Biochemist: The target is the secretion system C-terminal sorting domain-containing protein from Desulfuromonas sp. SDB.

Target sequence: MGVEEEPFPQYPEYPNISIENISSGQVKISFIQSHEGNLNFSVYDLSGRIIDRPLEGFQDEGECSINLTGYRPGVYFYQIEIGEKDWRGKFQIF

Starting minibinder: MSISDRITELLANKPFEEASEILEEFGKVAFKYAKKHNGKFTIGLIQEEKVGDEYEMVNIEDLLNVDESIKNDPEFQKALEETFEKVKQ

Folding the sequences together gives this model.
Amino acid sequence: MGVEEEPFPQYPEYPNISIENISSGQVKISFIQSHEGNLNFSVYDLSGRIIDRPLEGFQDEGECSINLTGYRPGVYFYQIEIGEKDWRGKFQIF
Amino acid sequence: MSISDRITELLANKPFEEASEILEEFGKVAFKYAKKHNGKFTIGLIQEEKVGDEYEMVNIEDLLNVDESIKNDPEFQKALEETFEKVKQ
Repeated sequence: MGVEEEPFPQYPEYPNISIENISSGQVKISFIQSHEGNLNFSVYDLSGRIIDRPLEGFQDEGECSINLTGYRPGVYFYQIEIGEKDWRGKFQIF
Repeated sequence: MSISDRITELLANKPFEEASEILEEFGKVAFKYAKKHNGKFTIGLIQEEKVGDEYEMVNIEDLLNVDESIKNDPEFQKALEETFEKVKQ
């Protein structure tokens, strides 16, 4: 059969973020951008102060990956904006 | 049932802040034993998506994976079970 579970219904509507923590302190954030558009990936400390904007600008749809370095251990907030879409959460650096 | 599946089941009906705090506890255990074994682990990110005026929790699968050296450590398994019991209270 030529069509095998067309992928559209299986995509989450969010950027499906994962993070790899290794004992060396290296952190990689990966996600799939399901919509082309202007993207802002912002990172905030616990006070709500923006501390990093590791990815900003127009992006095609597809896999994106961001390496974070120089972060001290702790909890951080992030926000991802793509066009009119908005996601947020928090992550921990160990 | 995998560690991740057990955590997902635990968190499925909890609000975002509580689910995030619980996942942090599991992350601390994984980190302690990753240091002991010089191993790796991955932790998934619980997200909220803005839907109308509200945020909804998404992305609660594959929340914790650890190397075999960590998984096979009986002390890790004990700490993991203690964490499951502690957070149910």

Structural biologist: All structures and outcomes here are computed, so experiments might show different effects on binding.

Biochemist: Is this binder improved by E17R?

Structural biologist: It appears not; predicted binding worsens. Glu17, in the binder's second helix, forms a salt bridge with target Lys90. Arginine reverses the charge and probably repels that lysine, though the mutant cannot be placed reliably. The starting design remains the baseline.

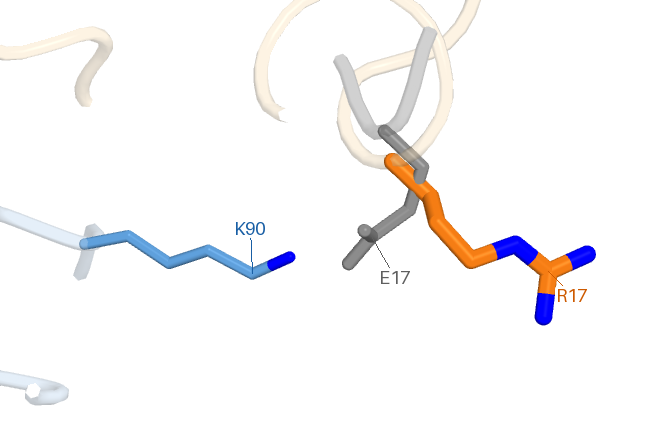
E17R near target Lys90, with the old side chain gray, the new one orange and target residues blue. Each close-up shows one of several predicted models, with close polar atoms joined by dashes; a bond that most other predictions lack is treated as absent in the text.

Biochemist: Does E48M leave binding intact?

Structural biologist: No, predicted binding is badly impaired. Glu48, in the binder's second strand, lies against target Arg88, making both a backbone hydrogen bond and a salt bridge. No dependable complex emerges with methionine, plausibly because a neutral side chain cannot supply the charge pairing.

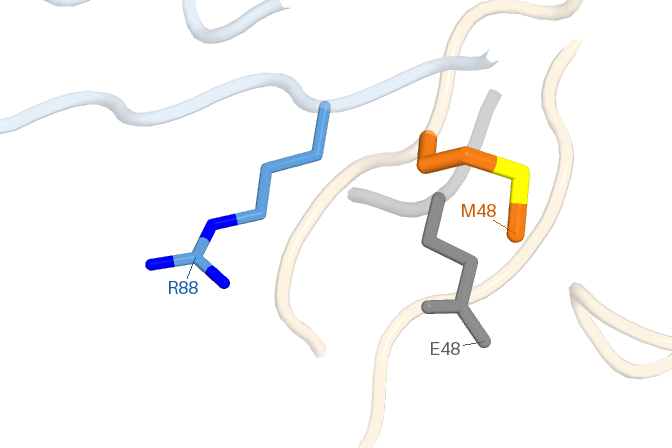
E48M beside target Arg88.

Biochemist: A12K/F16Y/E24Q/I60Y: good idea or bad idea for binding?

Structural biologist: Good idea; predicted affinity rises, and this becomes the baseline. In the second helix, Phe16 rests against target Gly89, whereas Tyr16, with its added hydroxyl, hydrogen-bonds to the backbone of target Lys90. Gln24, in the same helix, gives up glutamate's salt bridge to that lysine and only grazes the target. Loop positions 12 and 60 make no lasting contact before or after. No single replacement can be credited.

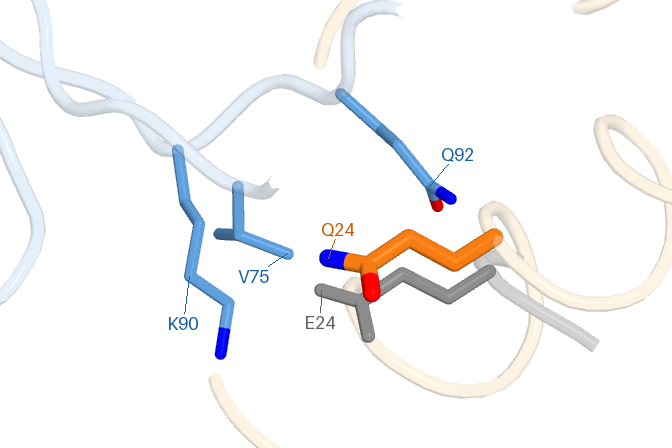
E24Q with target Val75, Lys90 and Gln92.

Biochemist: S20K/F31E/E48S/E61A: keep or toss, binding-wise?

Structural biologist: Toss; predicted binding falls sharply, and the pose becomes uncertain. In the baseline, helix residue Ser20 and loop residue Glu61 only brush the target. The mutant puts a positive charge near target Lys90, swaps the ring touching target Phe94 for an acid, and removes the salt bridge to target Arg88. Any of these could contribute.

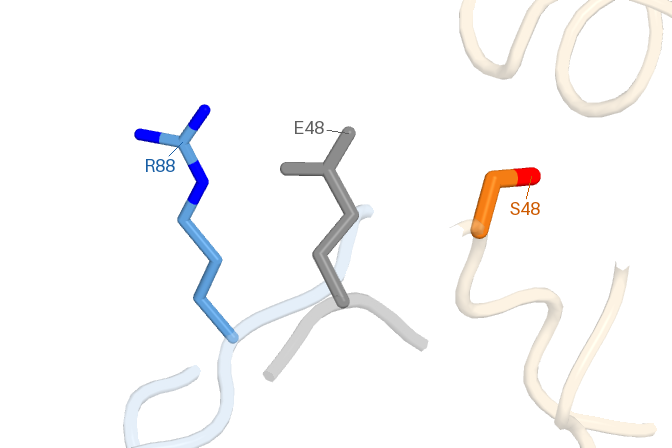
E48S near target Arg88, with the mutant laid onto the earlier design's pose.

Biochemist: How does L45D alter the way the binder recognises the target?

Structural biologist: Predicted recognition improves, so Asp45 joins the baseline. Leu45, in the loop between the binder's first two strands, nestles against target Ile17, Ile19, Tyr78 and Phe91 and shares a backbone hydrogen bond with Ile17. Aspartate instead touches Tyr78 and hydrogen-bonds to it and to the target's Lys90 backbone. Binder Gln47 gains a hydrogen bond to the Ile17 backbone, and binder Tyr16 settles against Lys90. The polar network seems to outweigh the lost hydrophobic contact.

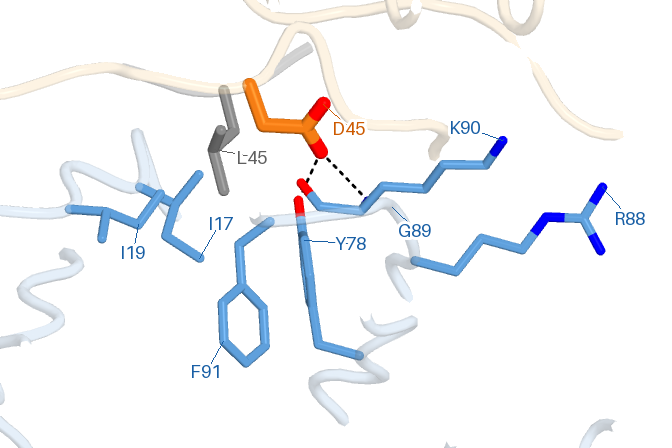
L45D among target Ile17, Ile19, Tyr78, Lys90 and Phe91.

Biochemist: Does Q47D improve the binder?

Structural biologist: It appears not; predicted binding is much weaker. From the second strand, Gln47 lies against target Ile17 and hydrogen-bonds to target Tyr78 and the backbone of Asn16 and Ile17. Aspartate retains only the Tyr78 bond. It is shorter and lacks an amide donor, which probably prevents it from bridging these partners.

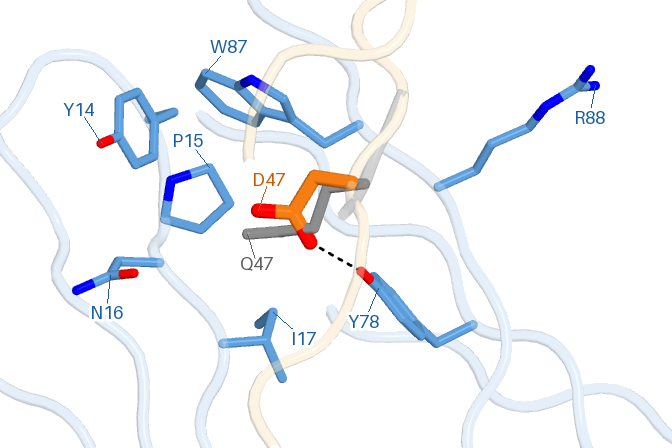
Q47D with target Asn16, Ile17 and Tyr78.

Biochemist: Does binding survive F31L?

Structural biologist: No, it suffers heavily in the prediction. Phe31, in the second helix, leans against target Phe94. Leucine is still hydrophobic but smaller and not aromatic, so the ring's broad face may matter. The mutant's placement is too uncertain to confirm that.

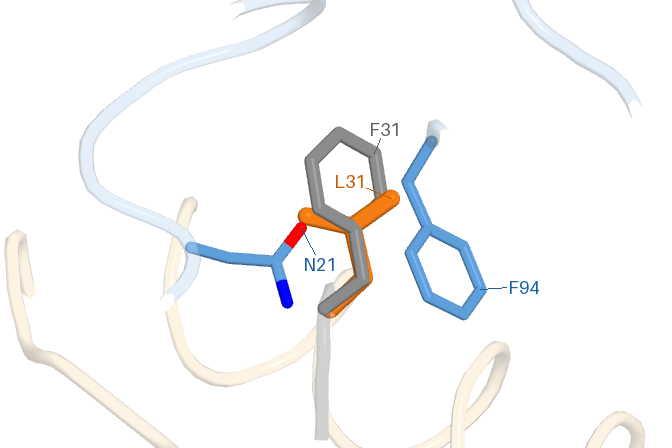
F31L near target Asn21 and Phe94.

Biochemist: Is G44Y a good or bad idea?

Structural biologist: Bad idea; expected affinity drops steeply. Gly44, just after the first strand, skims target residues 17 to 19. Tyrosine adds contact with target Asn16 and Ser18, but binder Gln47 loses its hydrogen bond to the target's Ile17 backbone. The loop may need glycine's small size or flexibility.

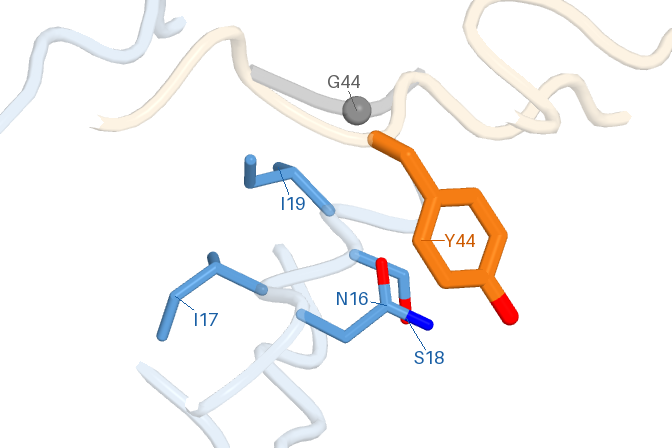
G44Y alongside target Asn16, Ile17, Ser18 and Ile19.

Biochemist: Keep or toss I43P?

Structural biologist: Toss; modelled binding is far worse, with no trustworthy docking. Ile43, in the first strand, pairs backbone to backbone with target Ile19. Proline has no amide hydrogen and fits strands poorly, so it probably disrupts that pairing.

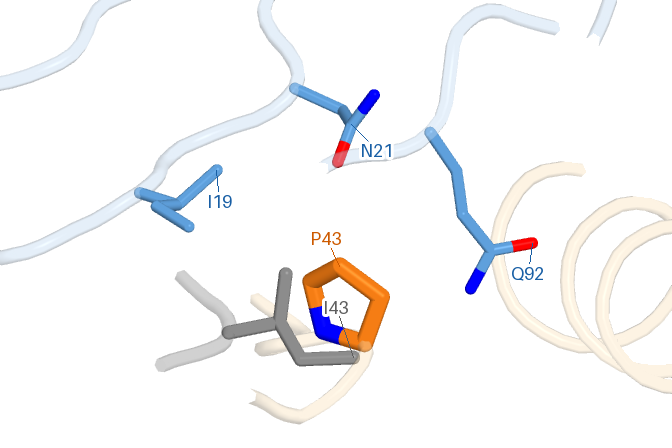
I43P near target Ile19, Asn21 and Gln92.

Biochemist: What does G39A do to recognition?

Structural biologist: It improves in the prediction, and Ala39 enters the baseline. In this loop before the first strand, neither the baseline's glycine nor alanine holds a steady target contact, so contacts don't explain the gain. Alanine might restrict the loop's motion usefully.

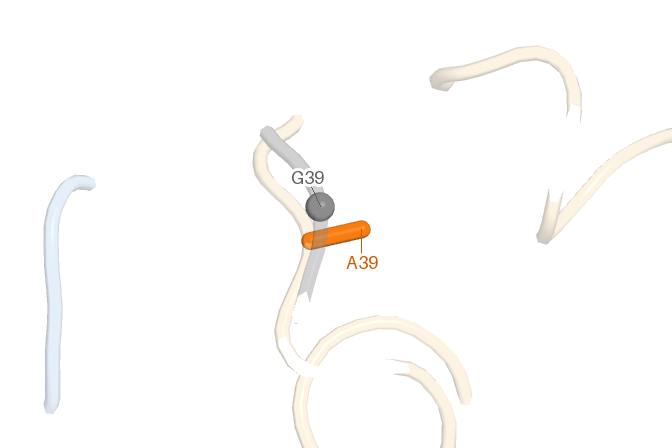
G39A, with no target residue close enough to be drawn.

Biochemist: Is the binder better with Y55L?

Structural biologist: It appears not; predicted binding worsens greatly. Tyr55, in the third strand, covers target Asp86 and Arg88 and hydrogen-bonds to the aspartate. Leucine, lacking ring and hydroxyl, hardly reaches Arg88. Binder Tyr16, Gln47 and Glu48 also lose contacts, and binder Lys50 sits near the like-charged Arg88. A new hydrogen bond from binder Glu49 to target Trp87 apparently cannot compensate.

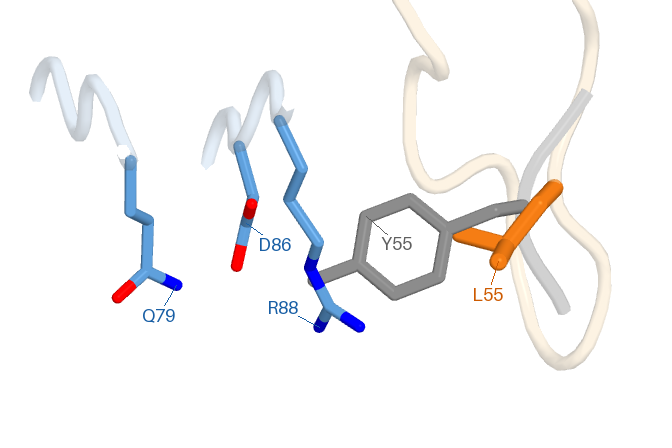
Y55L with target Gln79, Asp86 and Arg88.

Biochemist: Does Q24E/K28D/I43L/E48M leave binding intact?

Structural biologist: No, computed binding is severely impaired. Helix positions 24 and 28 remain at the fringe of the interface. Leu43 keeps its backbone bond to target Ile19, but its side chain meets target Phe94 instead. Met48 keeps its backbone bond to target Arg88 while losing the salt bridge and side-chain contact, though binder Ser20 gains a hydrogen bond to target Lys90. E48M does badly alone, so it is the leading suspect.

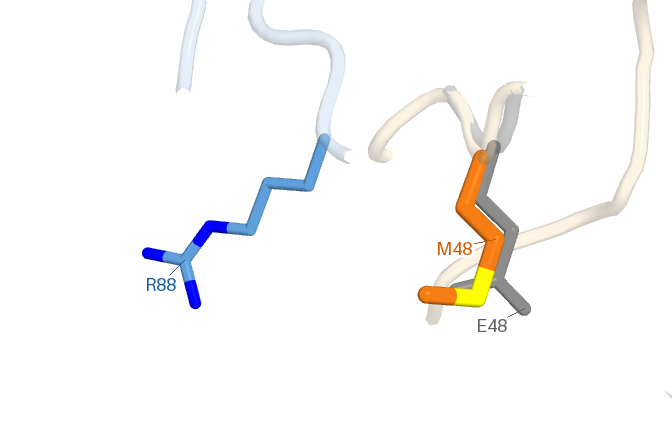
E48M next to target Arg88.

Biochemist: F31Q/D45L/Q47V/N59A: good idea or bad?

Structural biologist: Bad idea; predicted affinity falls a long way. Gln31 still touches target Phe94, and loop residue Ala59 preserves asparagine's contacts with target Tyr14. Leu45 regains its hydrophobic contacts at the cost of aspartate's hydrogen bonds, while Val47 meets target Ile17 and Trp87 without any of glutamine's. Losing that polar network may matter, consistent with the single replacements at 45 and 47, but the effects cannot be separated.

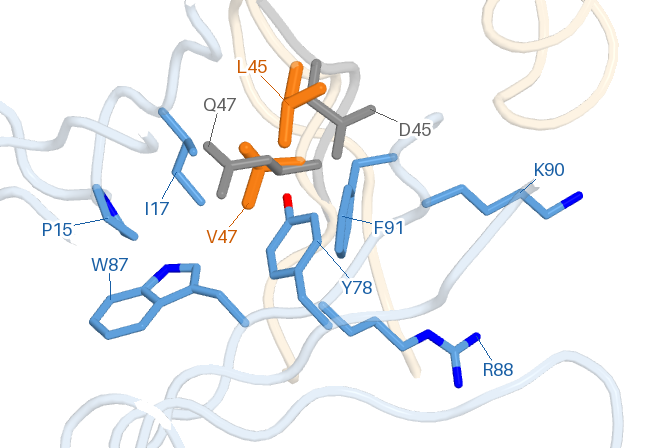
Q47V and D45L near target Ile17, Tyr78, Trp87, Lys90 and Phe91.

Biochemist: Would you keep or toss K40L/F41S/D45T/Y55K?

Structural biologist: Toss; expected binding is far weaker, and no reliable arrangement is found. The mutant removes loop residue Lys40's salt bridge to target Glu20, and the first-strand Phe41 ring that touches target Asn21 and Phe94. It also replaces the hydrogen-bonding Asp45 and puts lysine where Tyr55 lies against target Arg88. The blame cannot be apportioned.

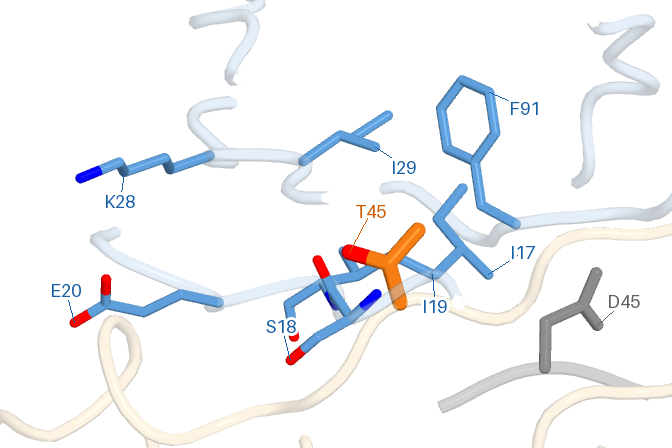
D45T near target Ile17, Ser18, Ile19 and Phe91, with the mutant laid onto the earlier design's pose.

Biochemist: How does K40H alter recognition?

Structural biologist: Predicted recognition worsens. Lysine's salt bridge to target Glu20 becomes a hydrogen bond from histidine, which is shorter and mostly neutral. Binder Tyr16 and Glu49 gain hydrogen bonds elsewhere, but the full positive charge seems to be worth more.

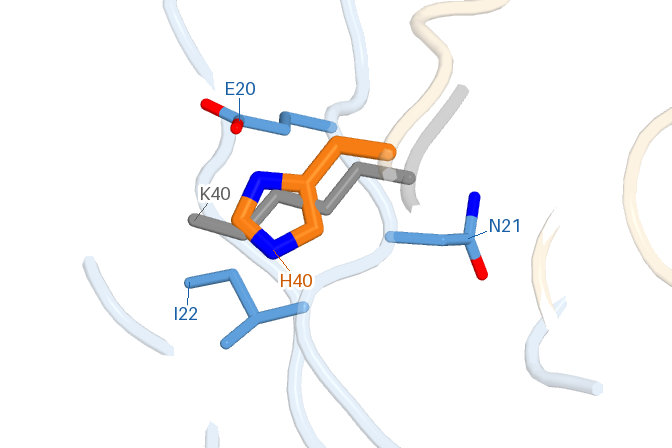
K40H with target Glu20, Asn21 and Ile22.

Biochemist: Is the binder improved by E17L?

Structural biologist: It appears not; predicted binding drops markedly, leaving the pose in doubt. Leucine cannot form the helix's salt bridge to target Lys90. Since both arginine and leucine fare worse here, losing the acid may be enough, even without repulsion.

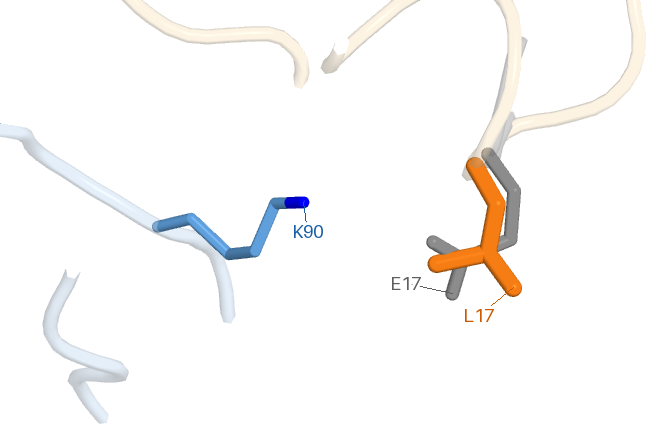
E17L near target Lys90.

Biochemist: Does E49V leave binding intact?

Structural biologist: No, modelled binding is much poorer. At this second-strand position, both glutamate and valine rest against target Trp87. Binder Gln47 does lose its hydrogen bond to the target's Asn16 backbone, suggesting a local shift, but the contacts hardly explain so large a drop.

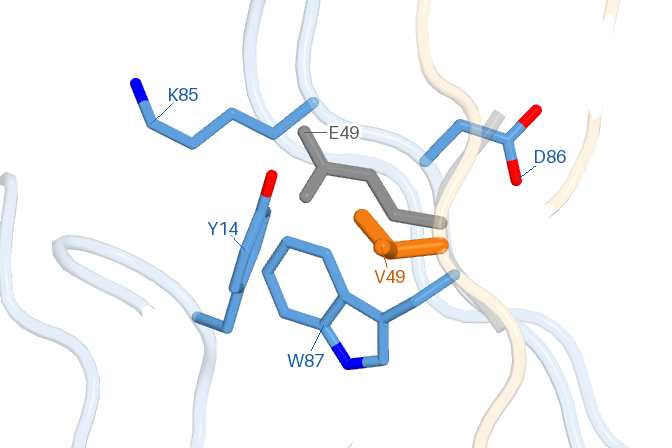
E49V with target Tyr14, Lys85, Asp86 and Trp87.

Biochemist: Which design comes out best overall?

Structural biologist: The one carrying A12K/F16Y/E24Q/G39A/L45D/I60Y. It is predicted to bind far better than the start, with a confidently modelled interface.

Final sequence: MSISDRITELLKNKPYEEASEILQEFGKVAFKYAKKHNAKFTIGDIQEEKVGDEYEMVNYEDLLNVDESIKNDPEFQKALEETFEKVKQ

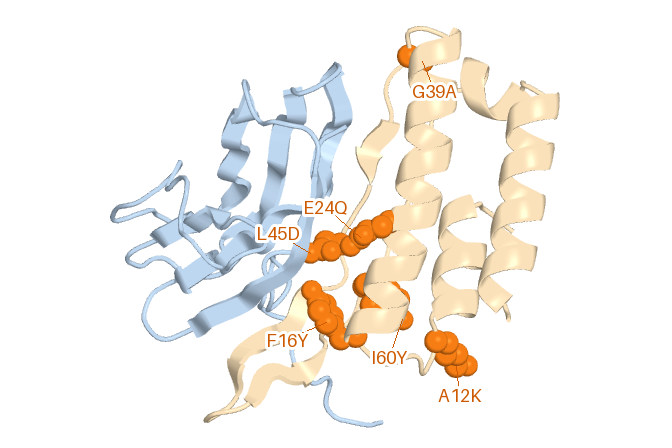
The whole final complex, with the target pale blue, the binder pale orange and side chains that differ from the start as orange spheres.

Biochemist: What does this target want from a binder?

Structural biologist: The predictions favor backbone pairing along two target strands: binder Phe41 and Ile43 with target Asn21 and Ile19, and binder Glu48 and Lys50 with target Arg88 and Asp86. Between them, they favor a small Gly44, then Asp45 and Gln47 hydrogen-bonding to target Tyr78 and nearby backbone.

They also favor complementary charges, with binder Glu17 facing target Lys90, Glu48 facing Arg88, and Lys40 facing Glu20. Aromatic rings suit binder position 31, against target Phe94, and position 55, whose tyrosine also bonds to target Asp86. Alanine at 39 and glutamate at 49 are preferred for less clear reasons.

The things to avoid are neutralising or reversing those three charges, trading those rings for leucine, putting proline at 43 or bulk at 44, and shortening Gln47. Extra hydrophobic contact is no guarantee either: at position 45, aspartate is predicted to serve better than leucine.